# Shaping a nanobody against a Mycoplasma DUF1934 protein

The target was a DUF1934 domain-containing protein from Mycoplasma, and the sequence used may represent a single domain of it.

Target sequence: MQLEFKSIVLSNGNEFITQYTSSYTEDTEDEYIVLKFQDNKNKLQTIKISQNKVFIQDDLQLFELQYKKYCLIHYLVQNNHINFYTYLKQLLIDRNEIKIQYDLVDNLTNKTILASVEVNIKTN

Starting nanobody (VHH): QVQLVESGGGLVRTGGSLRLSCAASGSGVGIFLLKWYRQAPGLQREWIATIQRGEPPTYASSVEGRFTGSRENEETVYLYLNNLEPEDTAVYYCEVIVIAFFQSYWGQGTQVTVSS

Predicted complex (target, then binder):
Amino acid sequence: MQLEFKSIVLSNGNEFITQYTSSYTEDTEDEYIVLKFQDNKNKLQTIKISQNKVFIQDDLQLFELQYKKYCLIHYLVQNNHINFYTYLKQLLIDRNEIKIQYDLVDNLTNKTILASVEVNIKTN
Amino acid sequence: QVQLVESGGGLVRTGGSLRLSCAASGSGVGIFLLKWYRQAPGLQREWIATIQRGEPPTYASSVEGRFTGSRENEETVYLYLNNLEPEDTAVYYCEVIVIAFFQSYWGQGTQVTVSS
Repeated sequence: MQLEFKSIVLSNGNEFITQYTSSYTEDTEDEYIVLKFQDNKNKLQTIKISQNKVFIQDDLQLFELQYKKYCLIHYLVQNNHINFYTYLKQLLIDRNEIKIQYDLVDNLTNKTILASVEVNIKTN
Repeated sequence: QVQLVESGGGLVRTGGSLRLSCAASGSGVGIFLLKWYRQAPGLQREWIATIQRGEPPTYASSVEGRFTGSRENEETVYLYLNNLEPEDTAVYYCEVIVIAFFQSYWGQGTQVTVSS
């Protein structure tokens, strides 16, 4: 089975698009749909999706997204620990299509949008 | 792709000052976090400062009070080196995190030489 992944990242006035097709597995864990696939760099991606929450895992690192809530994310880039907030703006779940829109924000005082991300996943 | 260029190094006498610059160029991405390092000949690379968007700068104890980091804009960060000593002689490097890609990038380094 194949999925089509597309993400659009808007940051500093520029748009960056990632798009690929991958074999995938789909499971159910409690209220979550769980998709597992490799990205275009052969890294395992796990996406867990409920009606109001999304978890995106790349190797050992986790993005938590909650609908209309700011989530503090601690993230490791090589040897650098960084932190920022996610804010899930839209989550649409259809039989064959998932659309996820969220922001990355610096802190809760300034709320400067560091990047805006749209992910579209289509399954057959 | 993102490329980093350090500049502002040079020869200066003890007690002098320099301003180092780390500039990101390429696809218009902004610097989220920047770390300054230095490496003297025959020694290991040493972390000296961190400048992160939305946070106060932090410094290694060896340079605190003498060095000051500041963000100029989304693509450029400065490090002001004051009251320089011969022990500050090193190649200075920046490492930058660009949040849009969750990747780090390194510059080529800029030489700082402090004479007696």

The target's site lay mostly on strands, with the hydrophobic V9, F16, Y75, V77, I82, F84 and L114 accompanied by polar residues such as N12, N80 and D106. The nanobody approached it with all three of its variable loops, CDR1, CDR2 and CDR3. Numbering is sequential along each chain and follows no antibody scheme.

All structures and binding outcomes here were predicted, not measured. A script chose the mutations and applied them to the best design so far, called the parent.

## Trial 1: F32S

In CDR1, F32 rested against target I82 and L114, and F32S exchanged its ring for a small polar group. The variant ranked worse and was dropped. It could not be placed reliably on the target, so its contacts were unknown, but losing the cover over two hydrophobic residues was a plausible cause.

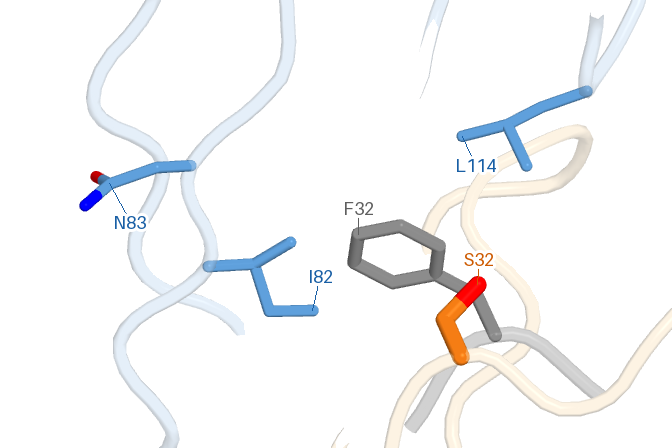
F32S beside target I82, N83 and L114, with the old side chain in gray, the new one in orange and target residues in blue. These views use one predicted model apiece and draw its polar contacts as dashes; the text counts only contacts that most of the models share.

## Trial 2: G30K

G30K put a long, positively charged side chain on a CDR1 glycine that only grazed target N12. The modelled interface deteriorated, and the parent stayed. K30 hydrogen-bonded to the backbone of target I113, and binder R53 traded packing against target D106 for a salt bridge. However, framework E74 no longer lay against target N12. That loss, or reduced loop flexibility, may have outweighed the new bonds.

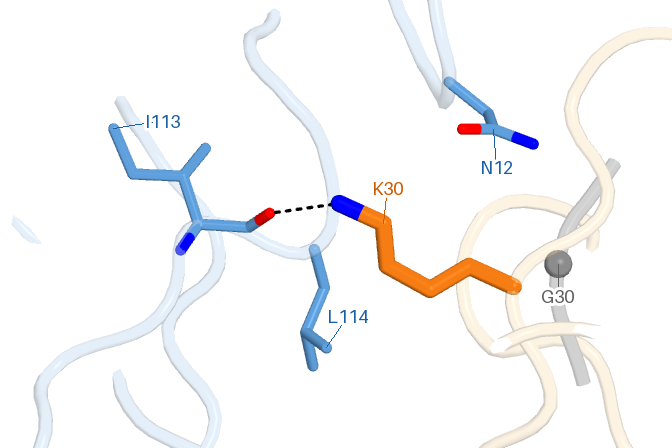
G30K with target N12, I113 and L114.

## Trial 3: G54S

G54 in CDR2 made only marginal contact with target N107, and G54S gave it a hydroxyl group. This design was predicted to bind better and became the parent. S54 hydrogen-bonded to target D106 and N107, while binder R53 gained a salt bridge to the same aspartate. A small polar side chain probably suited this polar target loop because it could reach it without crowding it.

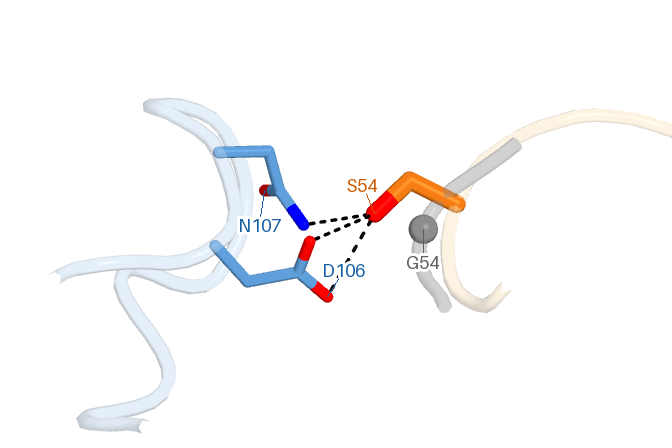
G54S with target D106 and N107.

## Trial 4: A100P

A100P introduced proline into CDR3, where alanine had scarcely reached target V9 and S11. The modelled interface improved, and the mutation was carried forward. P100 sat against target V9, S11 and F16. Binder I97 and F102 gained contact with target I82, and binder F101 with target V9, although binder I99 left target F84 and binder F102 left target F63. Proline likely filled space against the strands while restricting the loop's shape.

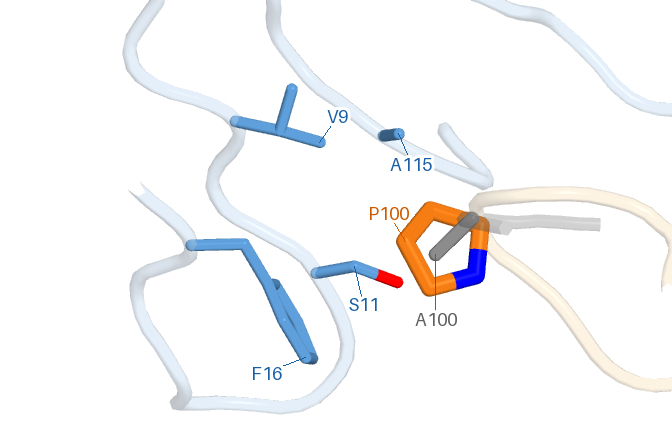
A100P with target V9, S11, F16 and A115.

## Trial 5: F102L

The ring of F102 in CDR3 lay among target Y75, I82, F84 and L114. F102L substituted a smaller, still hydrophobic side chain. The variant ranked far worse, so phenylalanine remained. Of those partners, L102 kept only Y75. Binder F32 picked up target F84, but binder I97 lost target I82, and binder V29 and E74 lost contacts with target N12. Hydrophobicity alone seemed insufficient without the breadth of the ring.

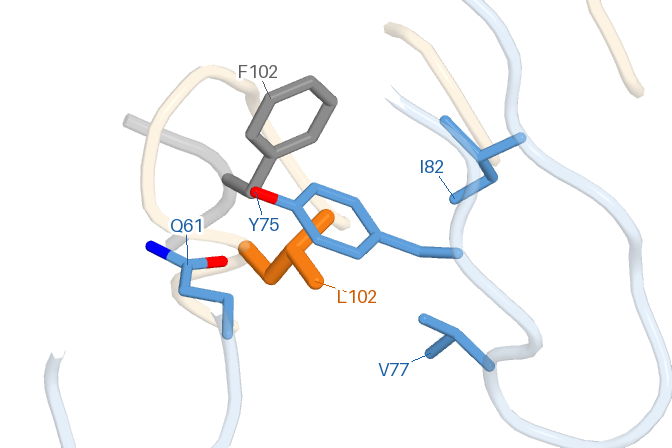
F102L with target Q61, Y75, V77 and I82, the parent overlaid on the variant's pose.

## Trial 6: V29I, F32M and S104T

V29I and F32M in CDR1 came together with S104T in CDR3. V29 had made a backbone hydrogen bond with target N12, F32 had covered target I82 and L114, and S104 had touched target Q78. The combination ranked better and became the parent.

Each new residue kept its predecessor's partners. Binder G28 gained a backbone hydrogen bond with target S11, and binder L33 met target I82. Binder S54 lost its hydrogen bonds and instead rested on target N107. Subtle repacking may explain the gain, but no single mutation could be credited.

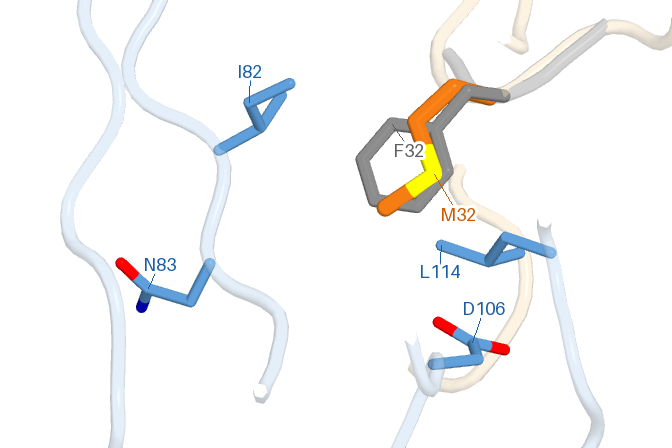
F32M with target I82, N83, D106 and L114.

## Trial 7: R53K

R53 in CDR2 lay against target D106 and L114 and formed a salt bridge with the aspartate. R53K kept the positive charge on a shorter side chain. The variant was predicted to bind worse and was set aside. K53 touched only target L114, and binder E74 lost its hold on target N12, though binder S54 regained a hydrogen bond to target D106. Arginine's broad, flat guanidinium group probably reached the aspartate more readily.

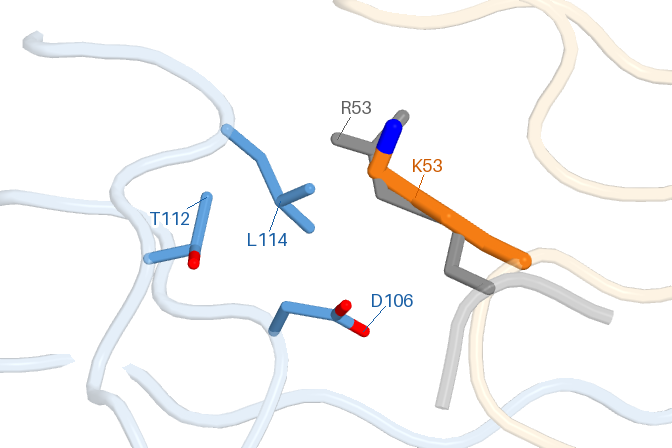
R53K with target D106, T112 and L114.

## Trial 8: G28R

G28R placed arginine at a CDR1 position that made a backbone hydrogen bond with target S11. It ranked worse, and glycine was retained. R28 merely brushed target N14. The backbone bond disappeared, as did the hydrogen bond from binder E74 to target N12. Glycine may have permitted a close approach that a large side chain prevented.

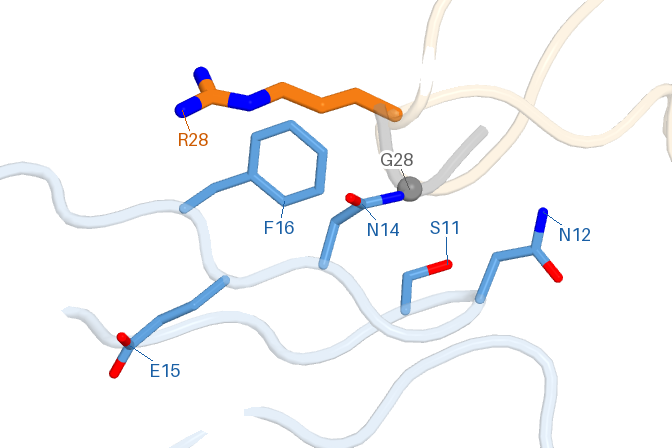
G28R with target S11, N12, N14, E15 and F16.

## Trial 9: G28L, L33I and P100Y

This trial combined G28L, L33I and P100Y. In the parent, G28 bonded to target S11, L33 touched target I82, and P100 lay on target V9, S11 and F16. The modelled interface deteriorated sharply, and the set was discarded.

The nanobody shifted on the target. L28 lost the backbone bond and hardly reached target N12, I33 met target N80 and I82, and Y100 contacted target V9, L104 and V117. Added bulk may have displaced the loops, although the mutations' effects could not be separated.

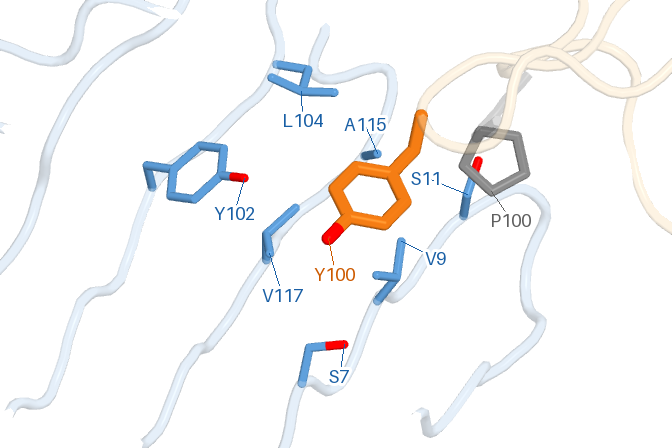
P100Y with target S7, V9, S11, Y102, L104, A115 and V117.

## Trial 10: P100N

P100N replaced the CDR3 proline on target V9, S11 and F16 with a more flexible, polar residue. The design was predicted to bind far worse, leaving the parent in place. N100 kept only target F16, and binder G28 and I29 lost their backbone bonds with target S11 and N12. New contacts elsewhere, including binder M32 on target F84, did not compensate. Proline thus appeared to help seat CDR1 as well as its own loop.

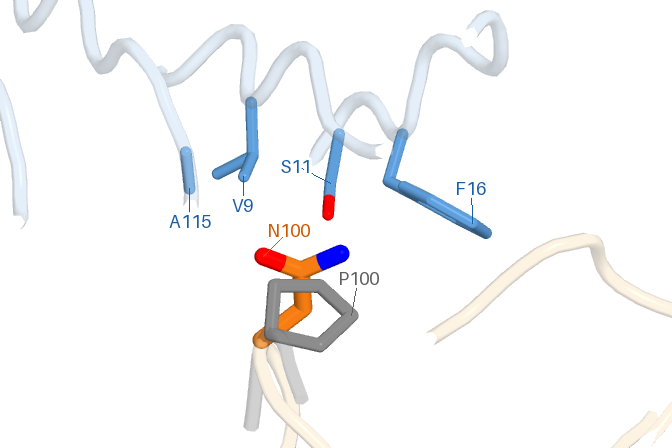
P100N with target V9, S11, F16 and A115.

## Trial 11: I97V, P100K and F102Y

I97V, P100K and F102Y all altered CDR3. I97 had contacted target V77, N80 and I82; P100, target V9, S11 and F16; and F102, target Y75, I82, F84 and L104. The variant ranked far worse and was not kept. No dependable binding arrangement emerged. A shorter side chain, a charge and a hydroxyl could each have disturbed this largely hydrophobic contact.

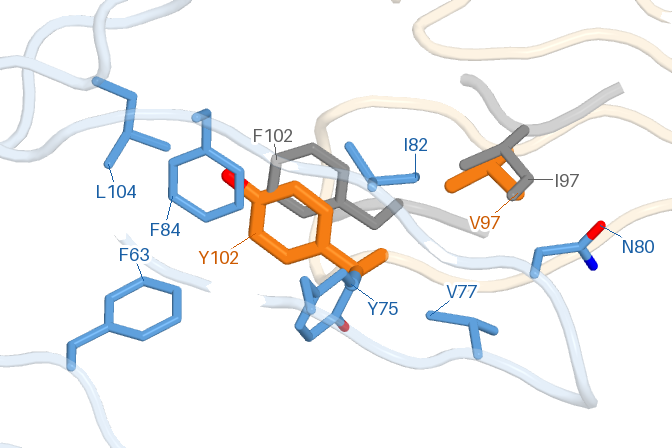
F102Y and I97V with target F63, Y75, V77, N80, I82, F84 and L104.

## Trial 12: S27D

S27D added a negative charge in CDR1, where serine skimmed target N14 and F16. The ranking was essentially unchanged, and the parent stayed. D27 touched the same residues just as lightly, while binder S54 switched from packing to hydrogen bonds with target D106 and N107. Position 27 seemed peripheral enough to tolerate a small charged residue.

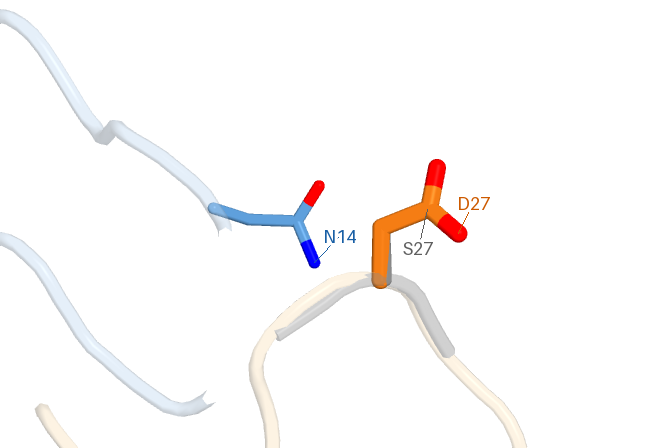
S27D with target N14.

## Trial 13: S27F

S27F put an aromatic ring in place of the same serine, at the margin of target N14 and F16. Predicted binding was far worse, and the mutation was rejected. F27 did settle against target F16, but binder E74 lost its hydrogen bond to target N12, and binder S54 exchanged packing on target N107 for a bond to target D106. Bulk may have been the difficulty, though these contacts did not explain so large a decline.

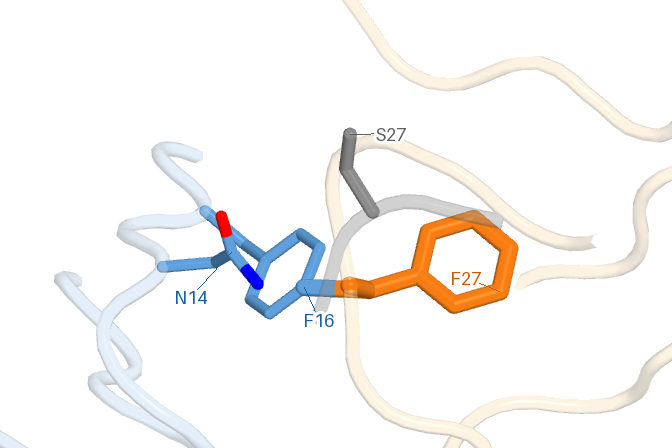
S27F with target N14 and F16.

## Trial 14: M32F, L33M and Q103E

M32F and L33M in CDR1 were joined by Q103E in CDR3. M32 had covered target I82 and L114, L33 had touched target I82, and Q103 had no consistent partner. The modelled interface held about level, so the parent was retained. F32 and M33 made the same contacts as before, and E103 found no steady partner either. Positions 32 and 33 apparently accepted more than one hydrophobic shape, unless opposing effects cancelled.

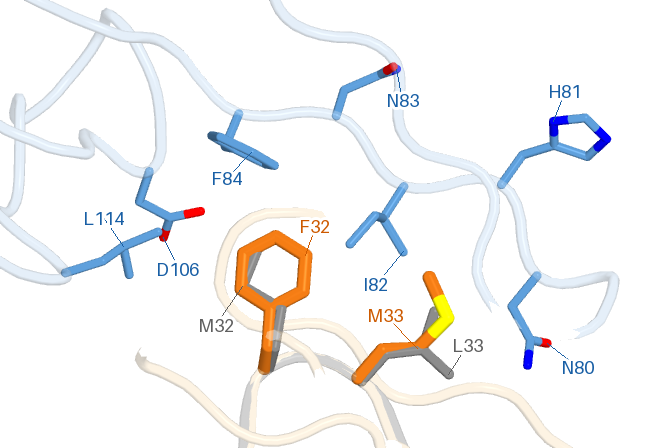
M32F and L33M with target N80, H81, I82, N83, F84, D106 and L114.

## Trial 15: S27K, G28E and I97L

S27K, G28E and I97L changed a serine near target N14 and F16, the glycine bonded to target S11, and an isoleucine on target V77, N80 and I82. The design ranked worse and was dropped.

K27 and E28 both reached target F16, and K27 made a backbone hydrogen bond with target N14. However, CDR1 lost its backbone bonds with target S11 and N12, and L97 did not touch target N80. Losing glycine may again have contributed, as in trial 8.

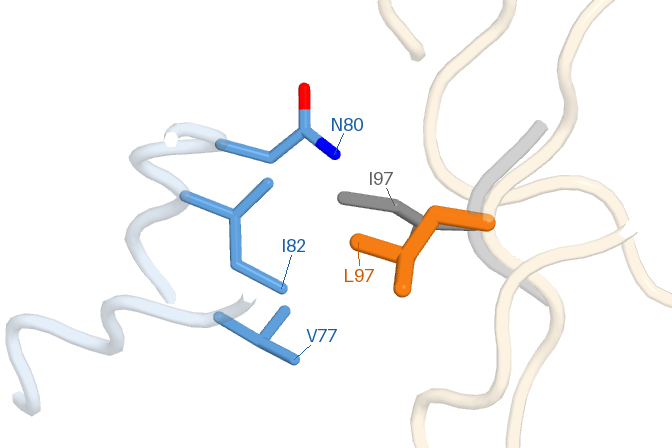
I97L with target V77, N80 and I82.

## Trial 16: R53E, E95L and P100A

R53E reversed the charge paired with target D106, E95L removed a CDR3 hydrogen bond partner of target N80, and P100A restored alanine opposite target V9, S11 and F16. The variant was predicted to bind far worse, and the parent stood. Its position on the target was too uncertain to assign contacts. Charge repulsion, a missing hydrogen bond and looser packing were all possible causes.

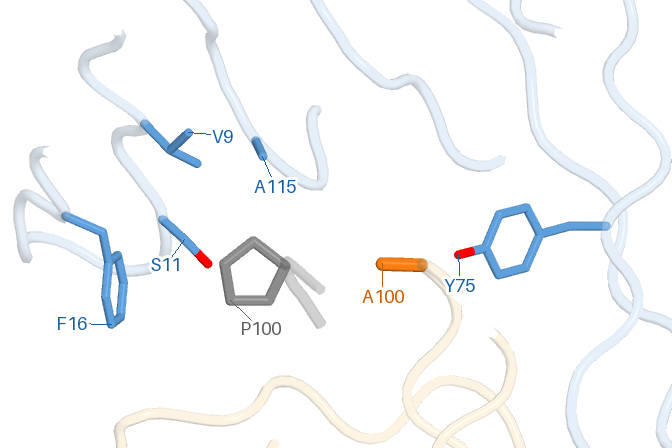
P100A with target V9, S11, F16, Y75 and A115, the variant overlaid on the parent's pose.

## The resulting design and what the target favors

The best design came from trial 6 and carried V29I, F32M, G54S, A100P and S104T. It ranked far better than the starting nanobody, and its interface was predicted with confidence.

Final sequence: QVQLVESGGGLVRTGGSLRLSCAASGSGIGIMLLKWYRQAPGLQREWIATIQRSEPPTYASSVEGRFTGSRENEETVYLYLNNLEPEDTAVYYCEVIVIPFFQTYWGQGTQVTVSS

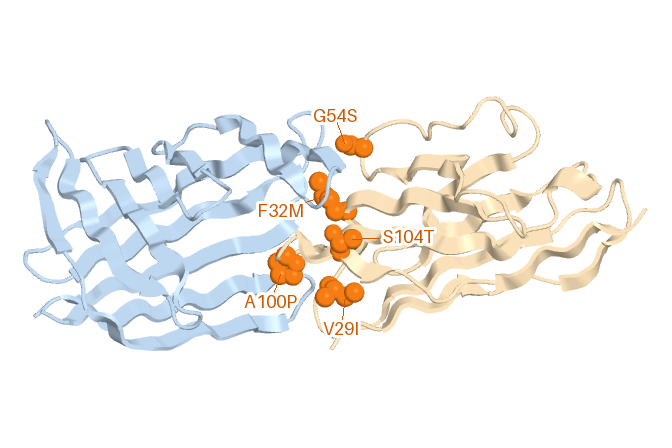
The whole final complex, with the target in pale blue, the binder in pale orange and side chains that differ from the start as orange spheres.

The predictions favored a hydrophobic CDR3 closely fitted to the target's strands: phenylalanine at 102 against target Y75, I82, F84 and L104, and proline at 100 against target V9, S11 and F16. Binder I97, I99 and F101 extended this surface. In CDR1, position 32 called for a sizeable hydrophobic residue, methionine or phenylalanine, over target I82 and L114.

Around that core, the predictions favored arginine at 53 to pair with target D106, serine at 54 beside target N107, and glycine at 28, with CDR1 making backbone bonds to target S11 and N12. Binder K35 and E95 hydrogen-bonded to target N80, and binder E74 to target N12, although none was tested alone.

The changes to avoid, on these predictions, were a smaller side chain at 102, a small polar one at 32, bulk at 27, 28 or 30, and replacement of the binder's P100 or R53. Even a conservative substitution, or one that added a contact, could rank worse when the existing fit was disturbed.